The target was regulatory protein RecX from Syntrophotalea carbinolica.

Target sequence: MAPRTDAWSSALRLLSRREYSEAMLRERLQRKGFDSDQIEHALERCRSYNYVNDERFARIRARQLLASGRAVGPALMADLRHQRIGDSIARKAINDLEEEFSQAEILKDLCQRRFPDFDFQTADDRSRRRVFNYLRRRGFASAVLFQYFSEER

Starting minibinder sequence: MKKLNKLQRLRLLRRLIKEAAEAFNAFRDEVLAKAGVGDDQDALSNEDHIALIQFRQGLDKGIERIQEEAK

Folding the sequences together gives this model.
Amino acid sequence: MAPRTDAWSSALRLLSRREYSEAMLRERLQRKGFDSDQIEHALERCRSYNYVNDERFARIRARQLLASGRAVGPALMADLRHQRIGDSIARKAINDLEEEFSQAEILKDLCQRRFPDFDFQTADDRSRRRVFNYLRRRGFASAVLFQYFSEER
Amino acid sequence: MKKLNKLQRLRLLRRLIKEAAEAFNAFRDEVLAKAGVGDDQDALSNEDHIALIQFRQGLDKGIERIQEEAK
């Protein structure tokens, strides 16, 4: 029988697919219609078994975003805030990962996948603007982009 | 072929573990789709879901341990 009548069982189904911040897990259980007492008891059990942990979530989420180039710098921080992670925990997770990830290498890999035919030196202004806007939305600062494209050959 | 140093070997191992976790999650999602279940109609028991949570967390813990040893 599906565990849809029980917040605990619903939390386990969600957590088996991926990590959640506690606040996002609470929100998902609320959307499923469980009452506050059911939700808080389920979350308490999740915490006691370490199935939910905001510090762990922040590290895993940040690592995934950095490795894929989906978010760096300010965009990475904004993503963690959207996941309802407190600034202290988010900042620590990002700082811990700075030694592991080179933004220059992330940028290089992202550009090779997304803009394989882009050549900054010969591109028209429209193409340059499109590429820069795309990369800035992911959190790369303009100075970083100009340095990277001026050194790329 | 050039020999990888200790730090490079640890980074490679971490990437391989991460790829194994991603492959496991993709296979699990395929199994759930073939069973015709959504989030609320999962054919897996609570014990099965706990095992999947523990497996994923074990892989992540292994990655962190490798990271600490590379410092």
């Amino acid at each position: 029988m599906a565990p849809r009548t029980d917040a605990w069982s619903s939390a386990l189904r969600l957590l088996s697919r991926r990590e959640y911040s506690e606040a996002m897990l609470r929100e998902r259980l609320q959307r499923k219609g469980f009452d506050s007492d059911q939700i808080e008891h389920a979350l308490e059990r999740c915490r006691s078994y370490n199935y939910v942990n905001d510090e762990r979530f922040a590290r895993i989420r940040a690592r995934q975003l950095l490795a894929s180039g989906r978010a760096v710098g300010p965009a990475l921080m904004a993503d963690l805030r959207h996941q309802r992670i407190g600034d202290s925990i988010a900042r620590k997770a990002i700082n811990d990962l700075e030694e592991e990830f080179s933004q220059a290498e992330i940028l290089k890999d992202l550009c090779q996948r997304r803009f394989p035919d882009f050549d900054f030196q010969t591109a028209d202004d429209r193409s340059r603007r499109r590429v820069f806007n795309y990369l800035r939305r992911r959190g790369f600062a303009s100075a970083v982009l100009f340095q990277y494209f001026s050194e790329e050959r | 072929m050039k020999k990888l140093n200790k730090l490079q070997r640890l980074r490679l191992l971490r990437r391989l573990i991460k790829e194994a976790a991603e492959a496991f999650n993709a296979f699990r999602d395929e199994v759930l789709a073939k069973a015709g279940v959504g989030d609320d109609q999962d054919a897996l028991s609570n014990e099965d879901h706990i095992a999947l949570i523990q497996f994923r967390q074990g892989l992540d813990k292994g990655i962190e341990r490798i990271q600490e040893e590379a410092k």

All structures and effects on binding described here came from computational prediction, and none from laboratory measurement.

## Variant 1: N46D

Relative to the starting design, the predicted binding outcome for N46D was a slight gain. In the binder's second helix, both asparagine and aspartate hydrogen-bonded to target S9 and rested against S9 and L12, so local contacts did not explain the difference. Farther away, binder E64 gained a salt bridge with target R63. This variant became the incumbent.

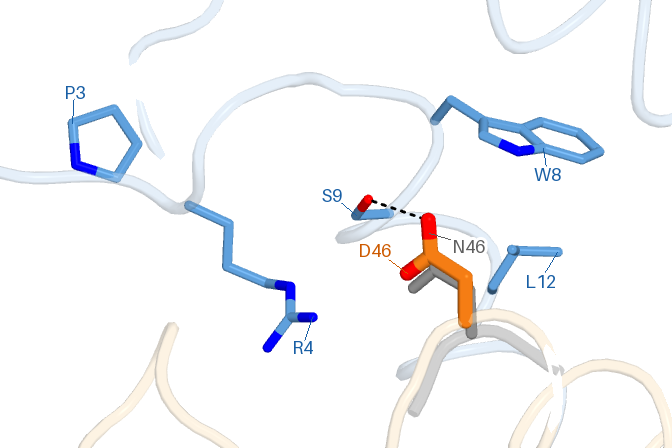
N46D with target P3, R4, W8, S9 and L12, showing the old side chain in gray, the new one in orange and target residues in blue. The close-ups each come from a single predicted structure, whose polar contacts are dashed; only those that persist from model to model count as bonds in the text.

## Variant 2: D40E/D42E

Of the incumbent and the D40E/D42E variant, neither was the better predicted binder. Both loop replacements lengthened a side chain while keeping its charge. The pose shifted, and binder residue 40 traded a salt bridge with target K32 for one with R17, plausibly an even exchange. Binder residue 42 remained peripheral. The incumbent was kept.

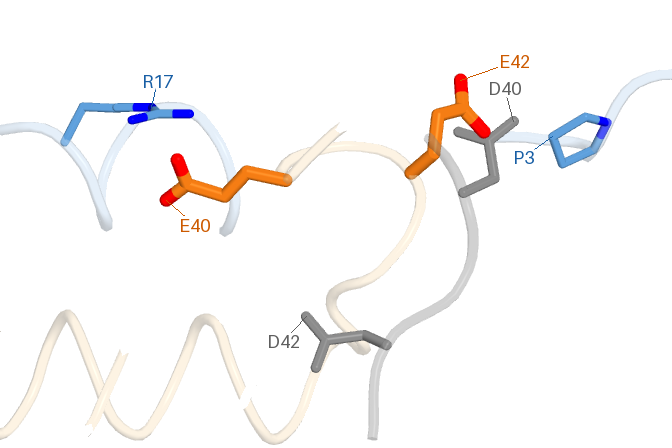
D40E/D42E with target P3 and R17, the old binder overlaid on the new pose.

## Variant 3: D42Q/D46W

Checked in silico, D42Q/D46W looked like a large downgrade and was discarded. Binder D42 had only grazed the target, whereas D46 had hydrogen-bonded to target S9. The variant could not be placed reliably, leaving its contacts unknown. Tryptophan may have been too bulky beside target S9 and L12, but the two replacements were not separated.

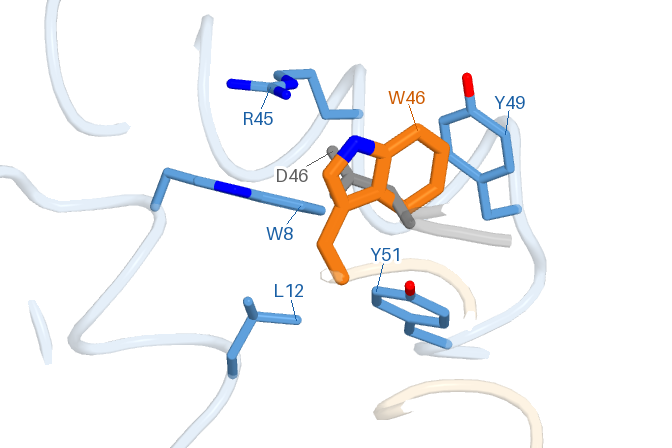
D46W with target W8, L12, R45, Y49 and Y51, the old binder overlaid on the new pose.

## Variant 4: R28K/D46N

Against the incumbent, the computed outcome for R28K/D46N was essentially a tie. In the binder's first helix, K28 kept the hydrogen bond to target S16 and stayed near the like-charged R17, though it no longer packed against it. Binder N46 made the same contacts as D46. Neither replacement was retained.

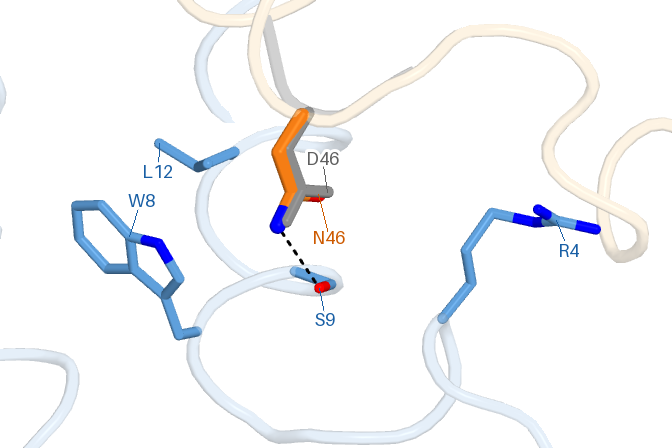
D46N with target R4, W8, S9 and L12.

## Variant 5: D40Q

Between the incumbent and D40Q, the prediction favored neither. Neutralizing this binder loop residue exchanged its salt bridge with target K32 for packing against M1. In the shifted pose, binder L7 also reached target A67 and F101. The salt bridge appeared dispensable, and the incumbent stood.

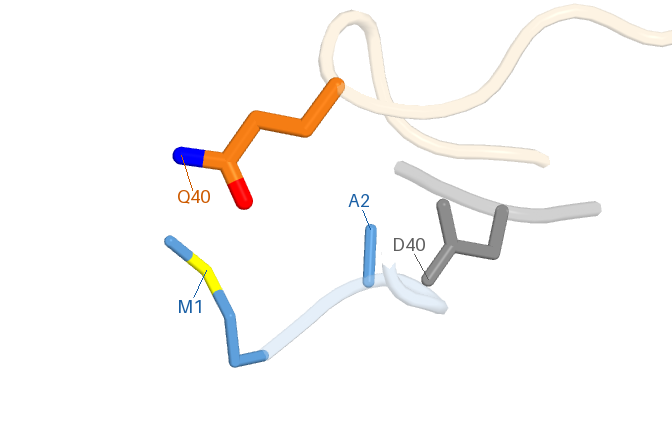
D40Q with target M1 and A2, the old binder overlaid on the new pose.

## Variant 6: Q8E

In silico, Q8E appeared neutral and was not adopted. Neither glutamine nor glutamate at this position in the binder's first helix made a persistent target contact, which probably explained why the added charge mattered little.

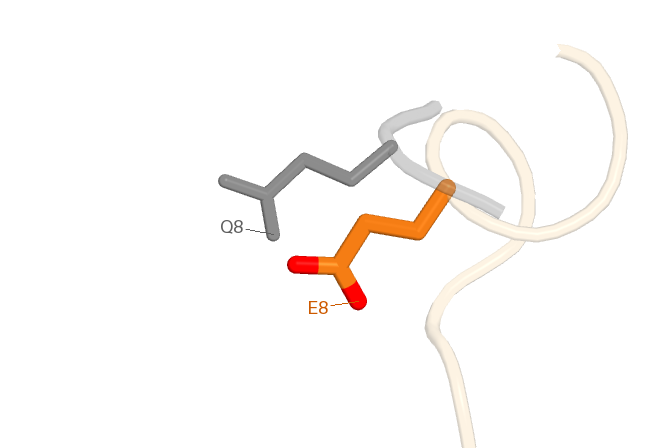
Q8E, with no target residue near enough to be drawn.

## Variant 7: D42Y

The modelled binding outcome for D42Y was level with the incumbent, which was kept. Aspartate in this binder loop had only brushed target R4 and R13. Tyrosine lay against target P3, S10 and R13 and hydrogen-bonded to S10, R13 and K32. However, binder D39 and D40 lost their respective links to target R13 and K32, so the new contacts may simply have displaced old ones.

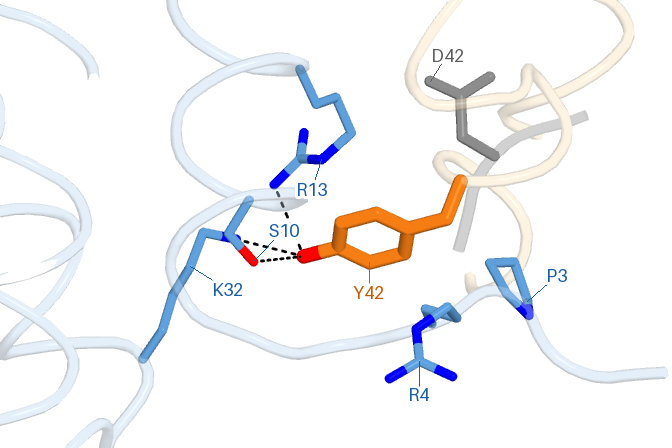
D42Y with target P3, R4, S10, R13 and K32.

## Variant 8: G38W/E64Y

Of the incumbent and G38W/E64Y, the better predicted binder was the incumbent. The pose shifted, and W38 in the binder loop leaned on target R17, where glycine had made no lasting contact. In the binder's second helix, Y64 gave up glutamate's salt bridges with target R59 and R63 and found no stable partner. Either the lost charge pairing or the loss of glycine's flexibility could have been responsible. Both replacements were dropped.

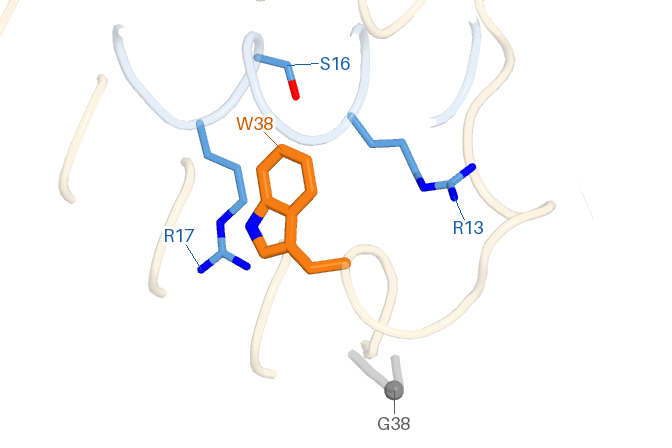
G38W with target R13, S16 and R17, the old binder overlaid on the new pose.

## Variant 9: R28Q

Evaluated computationally, R28Q looked like neither an upgrade nor a downgrade. Glutamine removed a positive charge near target R17, hydrogen-bonded to that residue instead of S16, and packed against R13. Binder H49 and L52 meanwhile lost interactions with target S16, perhaps offsetting any relief from repulsion. The incumbent was unchanged.

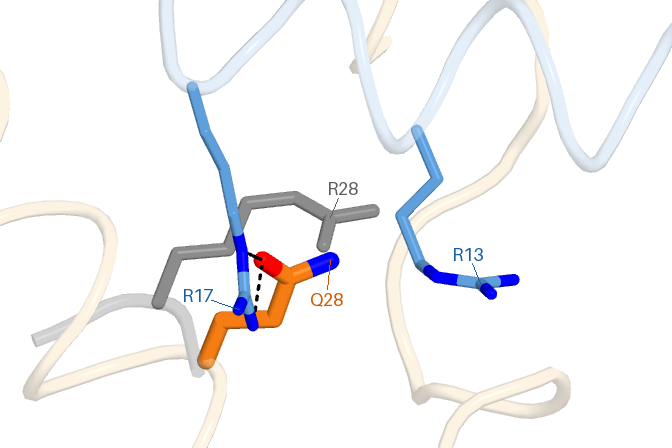
R28Q with target R13 and R17, the old binder overlaid on the new pose.

## Variant 10: G38E

Compared with the incumbent, G38E brought no clear change in predicted binding and was set aside. Where glycine had lacked a steady partner, glutamate only skimmed target R13 and R17. Despite its complementary charge, it formed no salt bridge from this loop position.

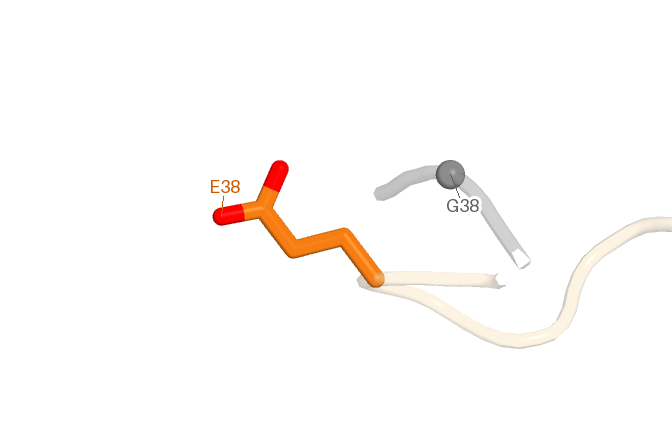
G38E, with the old binder overlaid on the new pose and no target residue near enough to be drawn.

## Variant 11: I53M/R56K

Of the incumbent and I53M/R56K, the variant was by far the better predicted binder, and it became the incumbent. Both positions, in the binder's second helix, nevertheless lost contacts. M53 kept isoleucine's packing with target L15 and Y51, but not with L12 and S16. K56 lay against target R18, without arginine's salt bridge to target E19 or its hydrogen bonds to the L15 and S16 backbone.

The pose also shifted, bringing binder K6 against target E100 and E105, and binder R9 against target F101. Releasing arginine's polar contacts may have let the first helix settle onto this patch, although this variant alone could not distinguish between the replacements.

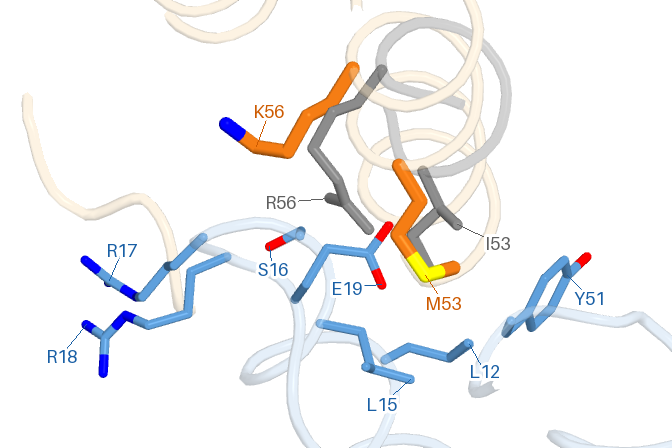
I53M/R56K with target L12, L15, S16, R17, R18, E19 and Y51.

## Variant 12: D46N/K56R

In silico, D46N/K56R appeared to be a large downgrade and was rejected. Binder residue 46 kept its contacts. Binder R56, unlike lysine, formed a salt bridge with target E19 and hydrogen bonds to the L15 and R18 backbone. The pose moved again, and binder K6 and R9 lost their recently acquired packing. Because exchanging aspartate and asparagine at position 46 had mattered little before, K56R was the likelier cause.

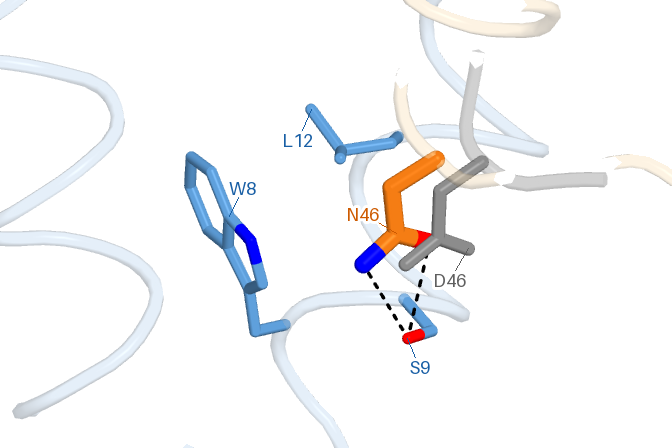
D46N with target W8, S9 and L12.

## Variant 13: Q57D

With the incumbent as reference, the predicted outcome for Q57D was a draw. Glutamine in the binder's second helix had hydrogen-bonded to the backbone of target N50, whereas the shorter aspartate made only glancing contact with target R56. New interactions with target R13, including a salt bridge from binder D46, may have compensated. Q57 was retained.

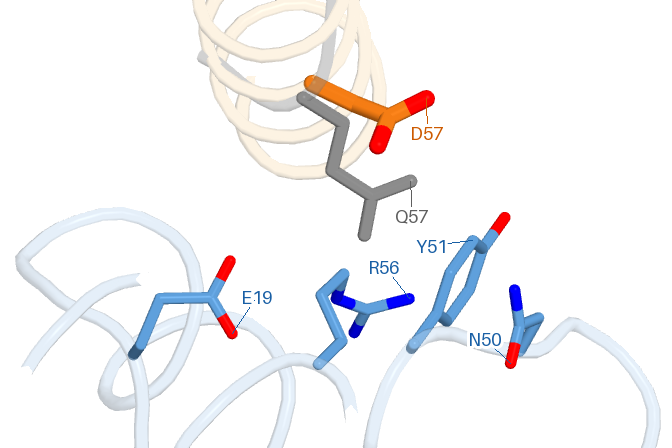
Q57D with target E19, N50, Y51 and R56.

## Variant 14: S45W

Between the incumbent and S45W, the incumbent was expected to bind far better and was kept. Binder S45, in the loop just before the second helix, had scarcely reached target R4. The variant yielded no trustworthy placement, so contacts could not explain the loss. A large ring may have been difficult to accommodate at this junction.

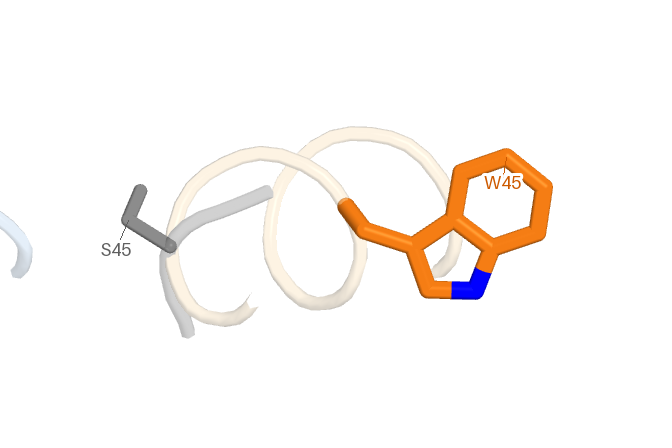
S45W, with the old binder overlaid on the new pose and no target residue near enough to be drawn.

## Variant 15: M53I

Checked computationally, M53I looked like a slight upgrade and was carried forward. Isoleucine kept methionine's contacts with target L15 and Y51 and recovered those with L12 and S16, suggesting that its branched shape suited this surface better. The reversal also singled out R56K as the source of the large predicted gain in variant 11.

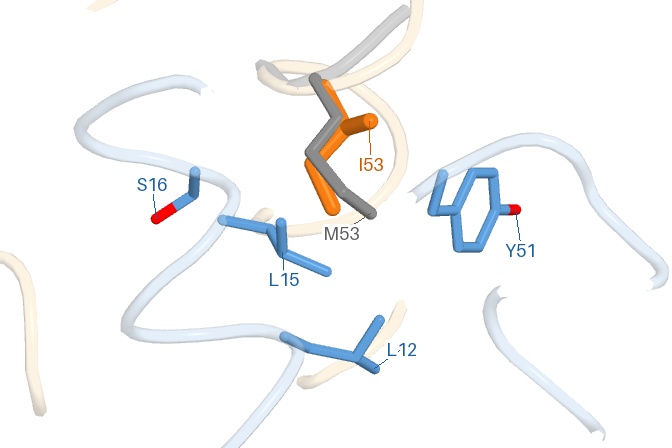
M53I with target L12, L15, S16 and Y51.

## The resulting design

The best design overall was N46D/R56K, predicted to bind far better than the starting design and with a confidently modelled interface.

Final sequence: MKKLNKLQRLRLLRRLIKEAAEAFNAFRDEVLAKAGVGDDQDALSDEDHIALIQFKQGLDKGIERIQEEAK

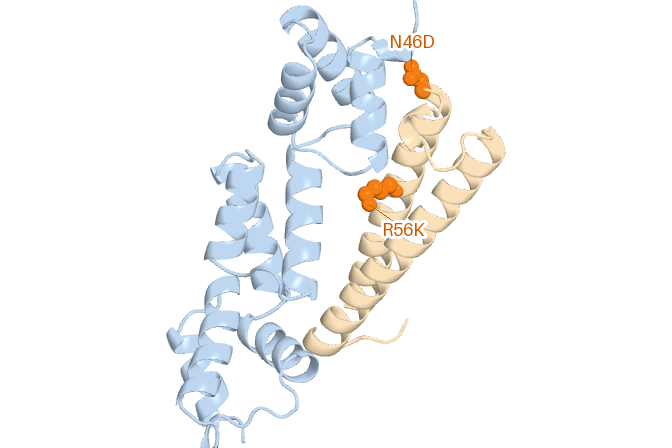
The whole final complex, with the target in pale blue, the binder in pale orange and side chains differing from the start as orange spheres.

## What the predictions favored

The predictions favored a binder that engaged RecX with both helices. In the second helix, H49, I50, L52 and I53 covered the target surface formed by L12, R13, L15, S16 and Y51, with isoleucine slightly preferred to methionine at position 53. Binder position 46 suited a small polar residue bonding to target S9, with at most a slight edge for aspartate, and acidic E64 paired with target R59 and R63. The clearest preference was for lysine over arginine at binder position 56, although arginine made richer local contacts.

In the first helix, binder L10, L13 and I17 supplied hydrophobic packing around target R63, A67 and F101. Binder K6 and R9 lay alongside, and R14 formed a salt bridge with target D109. These positions were never varied, so their preferences remained untested.

The predictions argued against arginine at binder position 56 and tryptophan at 45. Less certainly, since each accompanied another replacement, they also disfavored tryptophan at 46 or 38 and loss of the acid at 64. Adding or rearranging contacts from binder loop positions 38, 40 and 42 brought no predicted benefit.